User: The target is the ribosomal biogenesis protein NOP56 from Nitrososphaerota, or possibly one domain of it: MESLAKQILNLFELRKNLEEHVNEQMEEEAPNISAILGTAVGARILAHAGSLKRLAMMPASTIQILGAEKALFRSLKTGANPPKHGILFQHAAVHAAPRWQRGKIARAVAAKAAIAARVDIFKGGLNEMLLDKLNVRIKEIADKYKEPVIKESKPEPKVKRKKSGRFMKRKRKNFGR

The starting design is a minibinder of 67 residues: MRKRRVVRKARKLINELAEYLQRALRRVETGGITREVVRNFVEEIIELARIYLRLLEESEEREEEEQ

Predicted starting complex, target first:
């Protein structure tokens, strides 16, 4: 029992030391992502993207739902509503926000994270204006949407609008074969 | 080259850590601590180690591109 308890304490210290190493590496490699997302959420986003270069090439809408791939696949199979956020739910501003604001705030955070990744891939140094602009946008969302949205969500035709003339969904499977 | 060697060593150590923690998890179950609590610890540690490995790989790739 004493040896097992000591092993558990060693695991706690290992986790703490790994967190410190991850934080240090994030500040070195991606200071703007760290400023926008925090080092913990930023590290998870970067790892899920696969590289800083891949993250820098992602549109904000993809970043918004990183880590929600299971829910996205279910929505594609069942017609359920797509996810509004993934790992970004762990962002303090998203998590703390009222439920009706979270998607909008997650999108704002993702938009700034996309810019931050581009600045970091080119080693542009910390750009404090990115965080300031994000905080302004979050405040604007909070002020504009103080109350829950009562309107029913309507289906978006975006998937259907991707068709170009005679290419139907089934024909698309034949398109690249 | 020095960072590529570090990344290979880190990958090996992370795999060994995962094996060690899985064995420790089995012992905790027999010791009366709930499996779920220790499982959460083990999963968090493995995740952090994998994130750290990925950050080291990123640093190596960026240095190689600059040369």
């Amino acid at each position: 029992m004493e040896s097992l308890a000591k092993q558990i304490l060693n695991l706690f210290e290992l986790r703490k030391n790994l967190e410190e190493h991850v934080n240090e590496q994030m500040e070195e490699e991606a200071p703007n992502i760290s400023a926008i997302l925090g080092t913990a959420v930023g590290a998870r986003i970067l790892a899920h993207a696969g590289s800083l270069k891949r993250l820098a090439m992602m549109p904000a809408s993809t970043i918004q739902i990183l880590g929600a791939e299971k829910a996205l696949f279910r929505s594609l199979k069942t017609g359920a509503n797509p996810p509004k956020h993934g790992i970004l739910f762990q962002h303090a501003a998203v998590h703390a926000a009222p439920r009706w604001q979270r998607g909008k705030i997650a999108r704002a955070v993702a938009a700034k994270a996309a810019i931050a990744a581009r600045v970091d891939i080119f080693k542009g140094g910390l750009n404090e204006m990115l965080l300031d602009k994000l905080n302004v946008r979050i405040k604007e969302i909070a002020d504009k949407y103080k109350e829950p949205v009562i309107k029913e969500s309507k289906p978006e035709p975006k998937v259907k609008r991707k068709k170009s003339g005679r290419f139907m969904k089934r024909k698309r499977k034949n398109f690249g074969r | 080259m020095r960072k590529r060697r570090v990344v290979r060593k880190a990958r090996k150590l992370i795999n060994e850590l995962a094996e060690y923690l899985q064995r420790a998890l089995r012992r905790v179950e027999t010791g009366g601590i709930t499996r779920e609590v220790v499982r959460n610890f083990v999963e968090e540690i493995i995740e952090l180690a994998r994130i750290y490995l990925r950050l080291l790989e990123e640093s190596e790739e960026r240095e190689e591109e600059e040369q």

What does the site on the target look like?

Expert: It is mostly helical. The target offers nonpolar side chains such as Leu11, Phe12, Leu14, Leu18 and Val22, charged ones such as Arg15, Glu29, Arg44 and Lys123, and a loop at Gly50 and Ser51. All structures and binding effects here are computed predictions, not measurements.

User: What would you expect I45F with E58K to do to the strength of binding, if anything?

Expert: The prediction is that they weaken it. In the binder's second helix, Ile45 becomes a larger aromatic residue and Glu58 reverses its charge. Neither the start nor this variant can be placed reliably on the target, so contacts offer no explanation, and either substitution could be responsible. The start remains the working design.

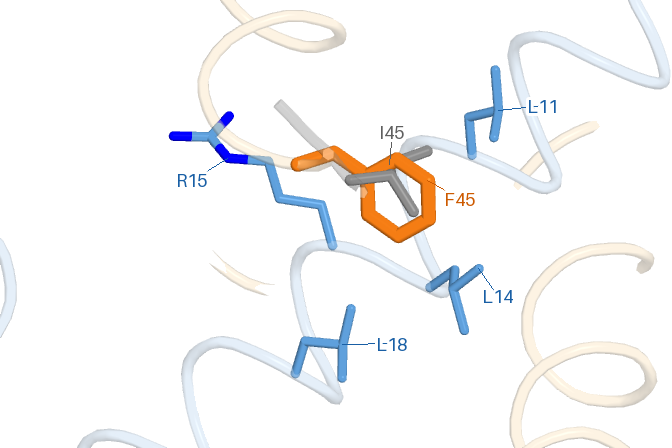
Binder substitution I45F, with the old side chain in gray, the new one in orange, and target Leu11, Leu14, Arg15 and Leu18 in blue. Only one of the repeated predictions is pictured each time, with dashes for its possible hydrogen bonds; the discussion ignores those that don't recur across predictions.

User: Describe the predicted binding consequence of the variant with E44I and A49E.

Expert: Decline. The binder's second helix trades an acid for a branched nonpolar residue at position 44 and a small alanine for an acid at 49. There is still no dependable binding arrangement to interpret, and the pair is dropped.

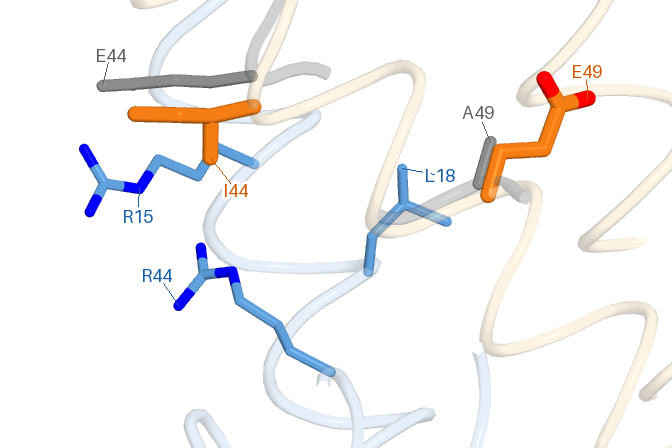
Binder substitutions E44I and A49E, with target Arg15, Leu18 and Arg44.

User: How would you describe the impact of R27N on binding?

Expert: Negligible, by the prediction. A long, positive side chain in the binder's first helix becomes a short, neutral amide. The binder's placement stays uncertain, and Arg27 is retained.

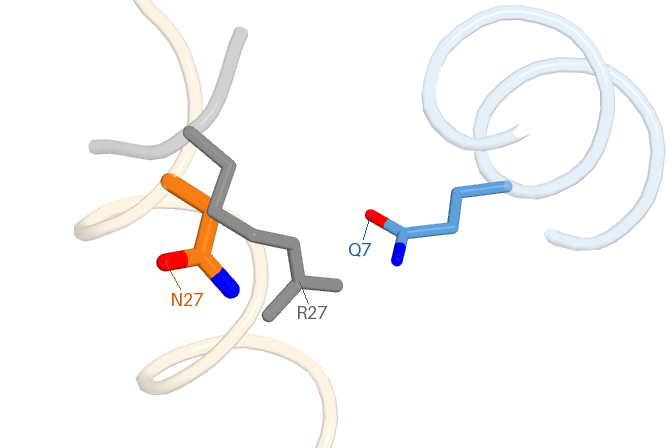
Binder substitution R27N, with target Gln7.

User: Say what I33F does to the interaction with the target.

Expert: Nothing notable is predicted. An aromatic ring replaces Ile33 early in the binder's second helix, but no clear docking emerges, and the working design is unchanged.

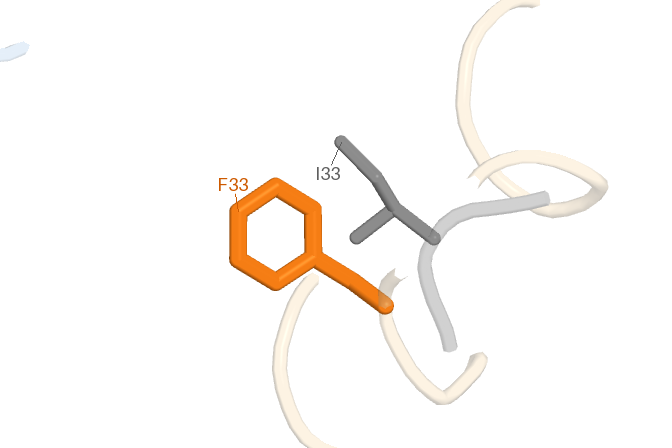
Binder substitution I33F, with the old binder laid onto the new pose and no target residue close enough to draw.

User: Is this binder improved by E44N?

Expert: It appears not; predicted binding stays about the same. Removing this negative charge from the second helix leaves the binder without a settled position on the target, so Glu44 stays.

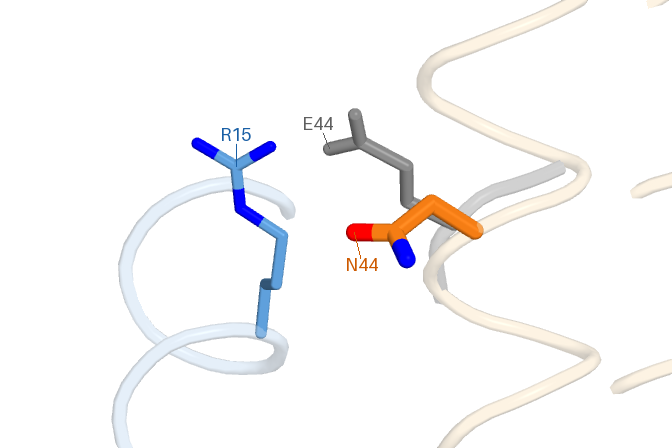
Binder substitution E44N, with target Arg15.

User: What effect, if any, would you expect A49G to have on binding strength?

Expert: Essentially none is expected. Glycine removes a methyl group from the binder's second helix and generally makes a helix more flexible, but neither version docks convincingly enough to compare contacts. The start is still the working design.

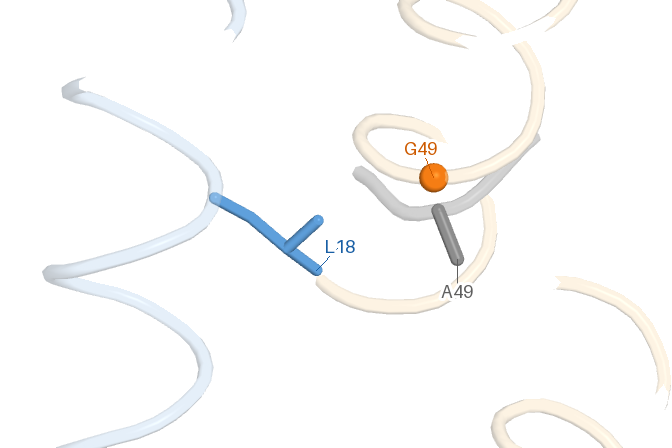
Binder substitution A49G, with target Leu18.

User: Give me a verdict on the binding consequence of V38L together with F41L.

Expert: Improvement, and the predicted gain is large. The binder now takes up a well-defined position, with both new leucines on its second helix. Leu41 nestles against target Leu11, Phe12 and Arg15, while Leu38 only grazes target Ile8 and Leu11.

A flexible leucine may fit this largely nonpolar patch better than the rigid ring of Phe41, and leucine generally favors a helix more than valine does. The substitutions come together, so neither can claim the credit alone. Both enter the working design.

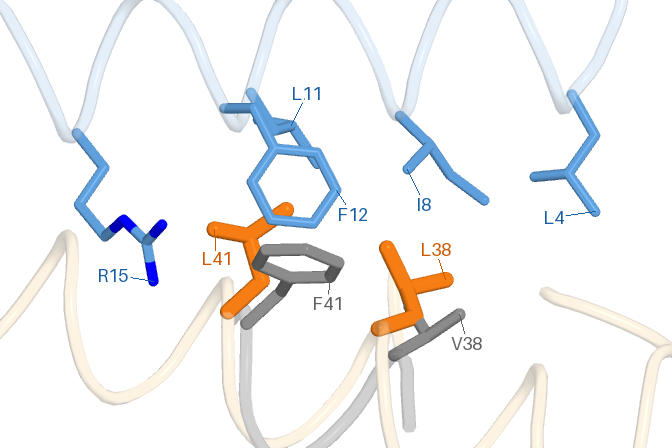
Binder substitutions V38L and F41L, with target Leu4, Ile8, Leu11, Phe12 and Arg15.

User: What is the impact on binding of T30L with R62Y?

Expert: Strongly negative, in the prediction. In the working design, binder Thr30 lies in a loop against target Leu4. Binder Arg62, in the second helix, forms a salt bridge with target Glu29 and hydrogen bonds to the backbone of target Glu29 and Asp120, although it also lies against the like-charged target Lys123.

The variant loses its defined placement altogether. Tyrosine cannot keep that salt bridge, and a bulkier leucine may disturb the loop, but the two effects cannot be separated. Neither substitution is kept.

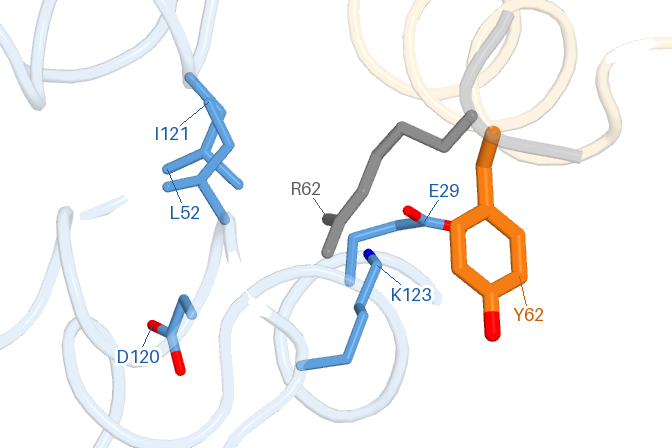
Binder substitution R62Y, with target Glu29, Leu52, Asp120, Ile121 and Lys123.

User: Tell me what V42A does to the interaction.

Expert: It is predicted to loosen it. Val42, in the binder's second helix, just brushes target Leu11, and alanine makes no lasting contact. Elsewhere, binder Leu38 settles against target Ile8, but binder Ile51 loses its packing against target Arg44. Valine's bulk may therefore help seat the helix as a whole, and it stays.

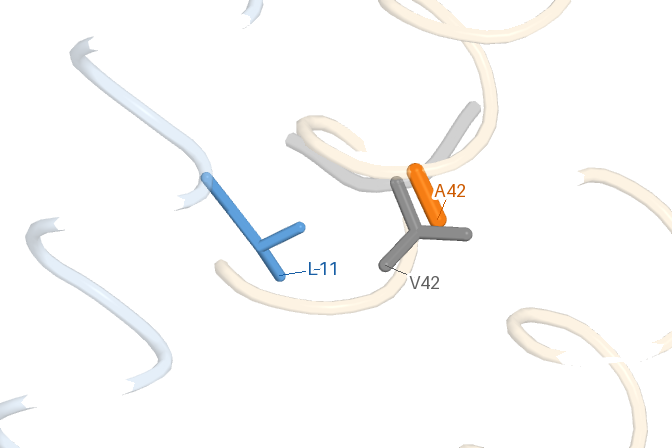
Binder substitution V42A, with target Leu11.

User: Does I45Q improve the binder?

Expert: It appears not; predicted binding becomes far worse. Ile45, in the binder's second helix, rests against target Leu11, Leu14 and Arg15, and with glutamine the binder no longer docks reliably. A likely reason is that a polar amide is costly to bury against leucines, whose side chains offer no hydrogen bonds. The working design keeps Ile45.

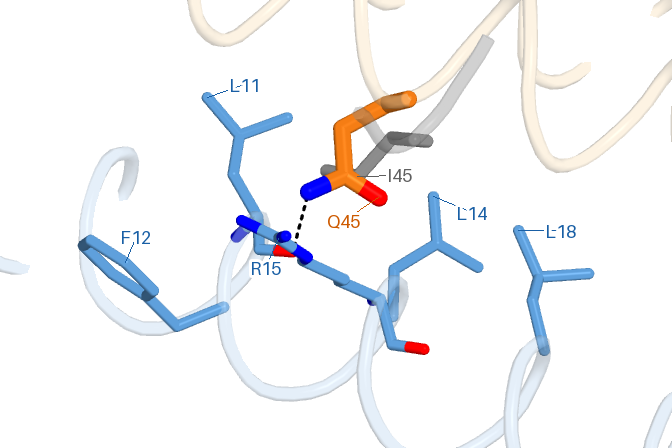
Binder substitution I45Q, with target Leu11, Phe12, Leu14, Arg15 and Leu18.

User: What would you expect E47D to do to binding strength?

Expert: I would expect it to weaken binding. Glu47, in the binder's second helix, forms a salt bridge with target Arg44. Aspartate keeps the charge but holds no steady contact, and binder Ile51 also comes away from that arginine. Being one methylene shorter, aspartate probably lacks the reach, so Glu47 remains.

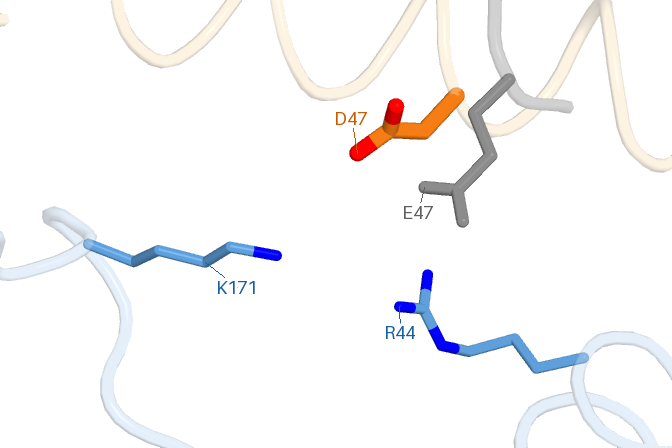
Binder substitution E47D, with target Arg44 and Lys171.

User: Sum up the predicted binding consequence of the L48I variant.

Expert: Improvement. Leu48, in the binder's second helix, lies against target Leu18 and Glu19. Isoleucine keeps both contacts and adds target Arg15. The two residues are the same size, but isoleucine branches nearer the backbone, which may match this stretch of target helix more closely. Ile48 joins the working design.

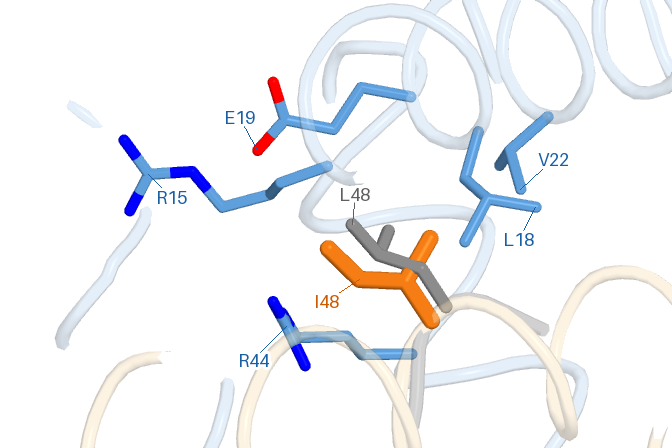
Binder substitution L48I, with target Arg15, Leu18, Glu19, Val22 and Arg44.

User: How would you describe the impact of E58D?

Expert: Positive, according to the prediction. Glu58, late in the binder's second helix, touches target Ser51 and Leu52 and hydrogen bonds to the Leu52 backbone. Aspartate keeps that bond and the Ser51 contact, while binder Arg62 takes over the packing against Leu52.

There are losses too: binder Leu55 leaves target Val22, and Arg62 gives up its hydrogen bonds to the backbone of target Glu29 and Asp120. A shorter acid may sit more comfortably beside the target loop, though these mixed changes do not clearly explain the gain. Asp58 is carried forward.

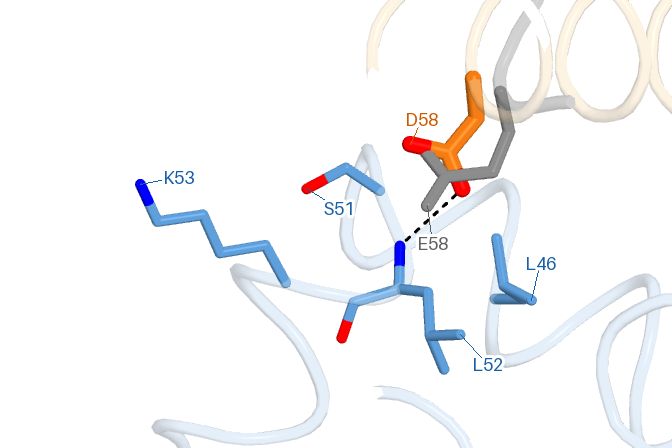
Binder substitution E58D, with target Leu46, Ser51, Leu52 and Lys53.

User: Say what Y20F plus A24V does to the interaction with the target.

Expert: The pair loosens the modeled interaction. Both positions are in the binder's first helix, and neither makes sustained contact with the target before or after. However, binder Ala49 loses its contact with target Leu18. Removing tyrosine's hydroxyl or adding valine's bulk might alter how the binder's helices fit together. Both substitutions are set aside.

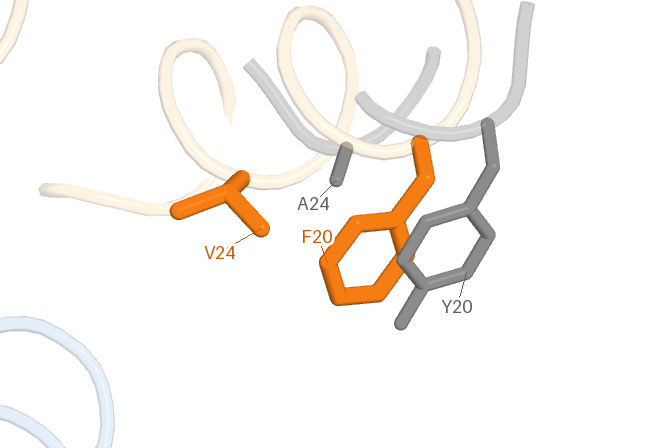
Binder substitutions Y20F and A24V, with no target residue close enough to draw.

User: Is the binder improved by V6R?

Expert: It appears not; computed binding worsens. A small nonpolar residue early in the binder's first helix becomes long and positively charged. Neither engages the target steadily, so the contacts leave this result unexplained. Val6 stays.

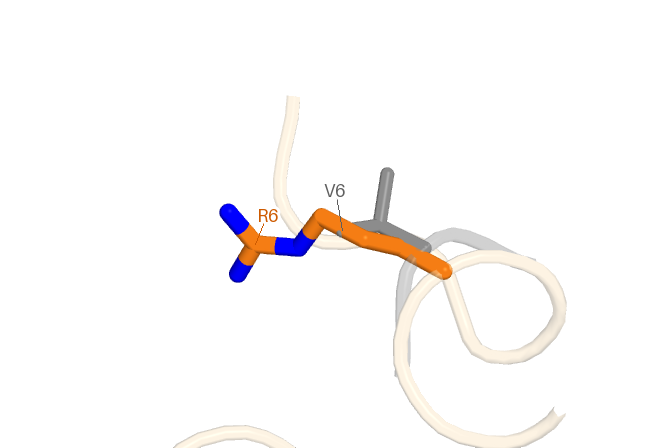
Binder substitution V6R, with no target residue near enough to show.

User: What, if anything, would you expect I45L to do to the strength of binding?

Expert: It is expected to weaken it. At this position in the binder's second helix, leucine meets target Leu11, Leu14 and Arg15, just as isoleucine does, but binder Ala49 loses touch with target Leu18. Moving the branch point may shift the neighboring turn of helix. Together with I45Q, this suggests that the position needs a particular shape as well as nonpolar character. Ile45 is retained.

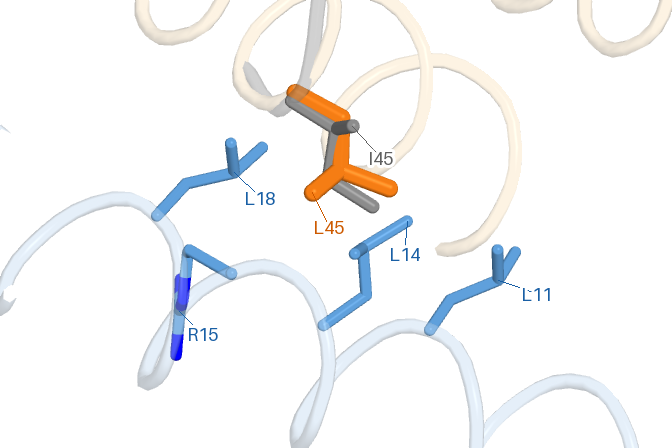
Binder substitution I45L, with target Leu11, Leu14, Arg15 and Leu18.

User: Which design comes out best overall?

Expert: The one carrying V38L, F41L, L48I and E58D. It is predicted to bind far better than the start, with a confidently modeled interface. Its sequence is: MRKRRVVRKARKLINELAEYLQRALRRVETGGITREVLRNLVEEIIEIARIYLRLLEDSEEREEEEQ

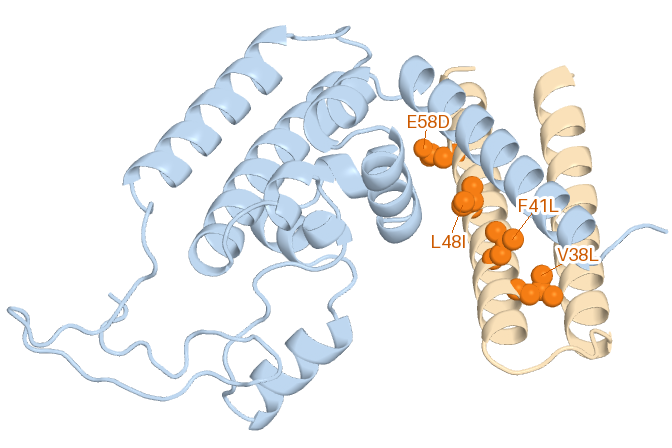
The whole final complex, with the target in pale blue, the binder in pale orange, and side chains that differ from the start as orange spheres.

User: What does this target want from a binder?

Expert: The predictions favor a long helix with a closely fitted nonpolar face. Binder Leu41, Ile45, Ile48 and Ala49 cover the target helix from Leu11 to Glu19, with isoleucine preferred over leucine at both 45 and 48. Leucines at 38 and 41 are supported as a pair. Farther along, binder Ile51 meets target Ala43, Arg44 and Ala47, binder Tyr52 meets target His21 and Val22, and binder Leu55 meets target Gln25, Met26 and Leu46, though no variant tests these three. Outside that helix, binder Leu17 and Thr30 touch target Leu14 and Leu4, respectively.

Around this face, the predictions favor charged side chains of suitable length. The binder's longer Glu47 reaches target Arg44, while its shorter Asp58 suits the backbone of target Leu52. Binder Glu44, Arg62 and Glu66 form salt bridges with target Arg15, Glu29 and Lys123, respectively, and binder Arg54 and Ser59 hydrogen bond to the target's Gly50 backbone and Glu29.

The predictions argue against glutamine or leucine at binder position 45, shortening Val42 or Glu47, and combining T30L with R62Y. They also disfavor V6R and the Y20F and A24V pair, so even positions away from the target cannot be assumed free to change.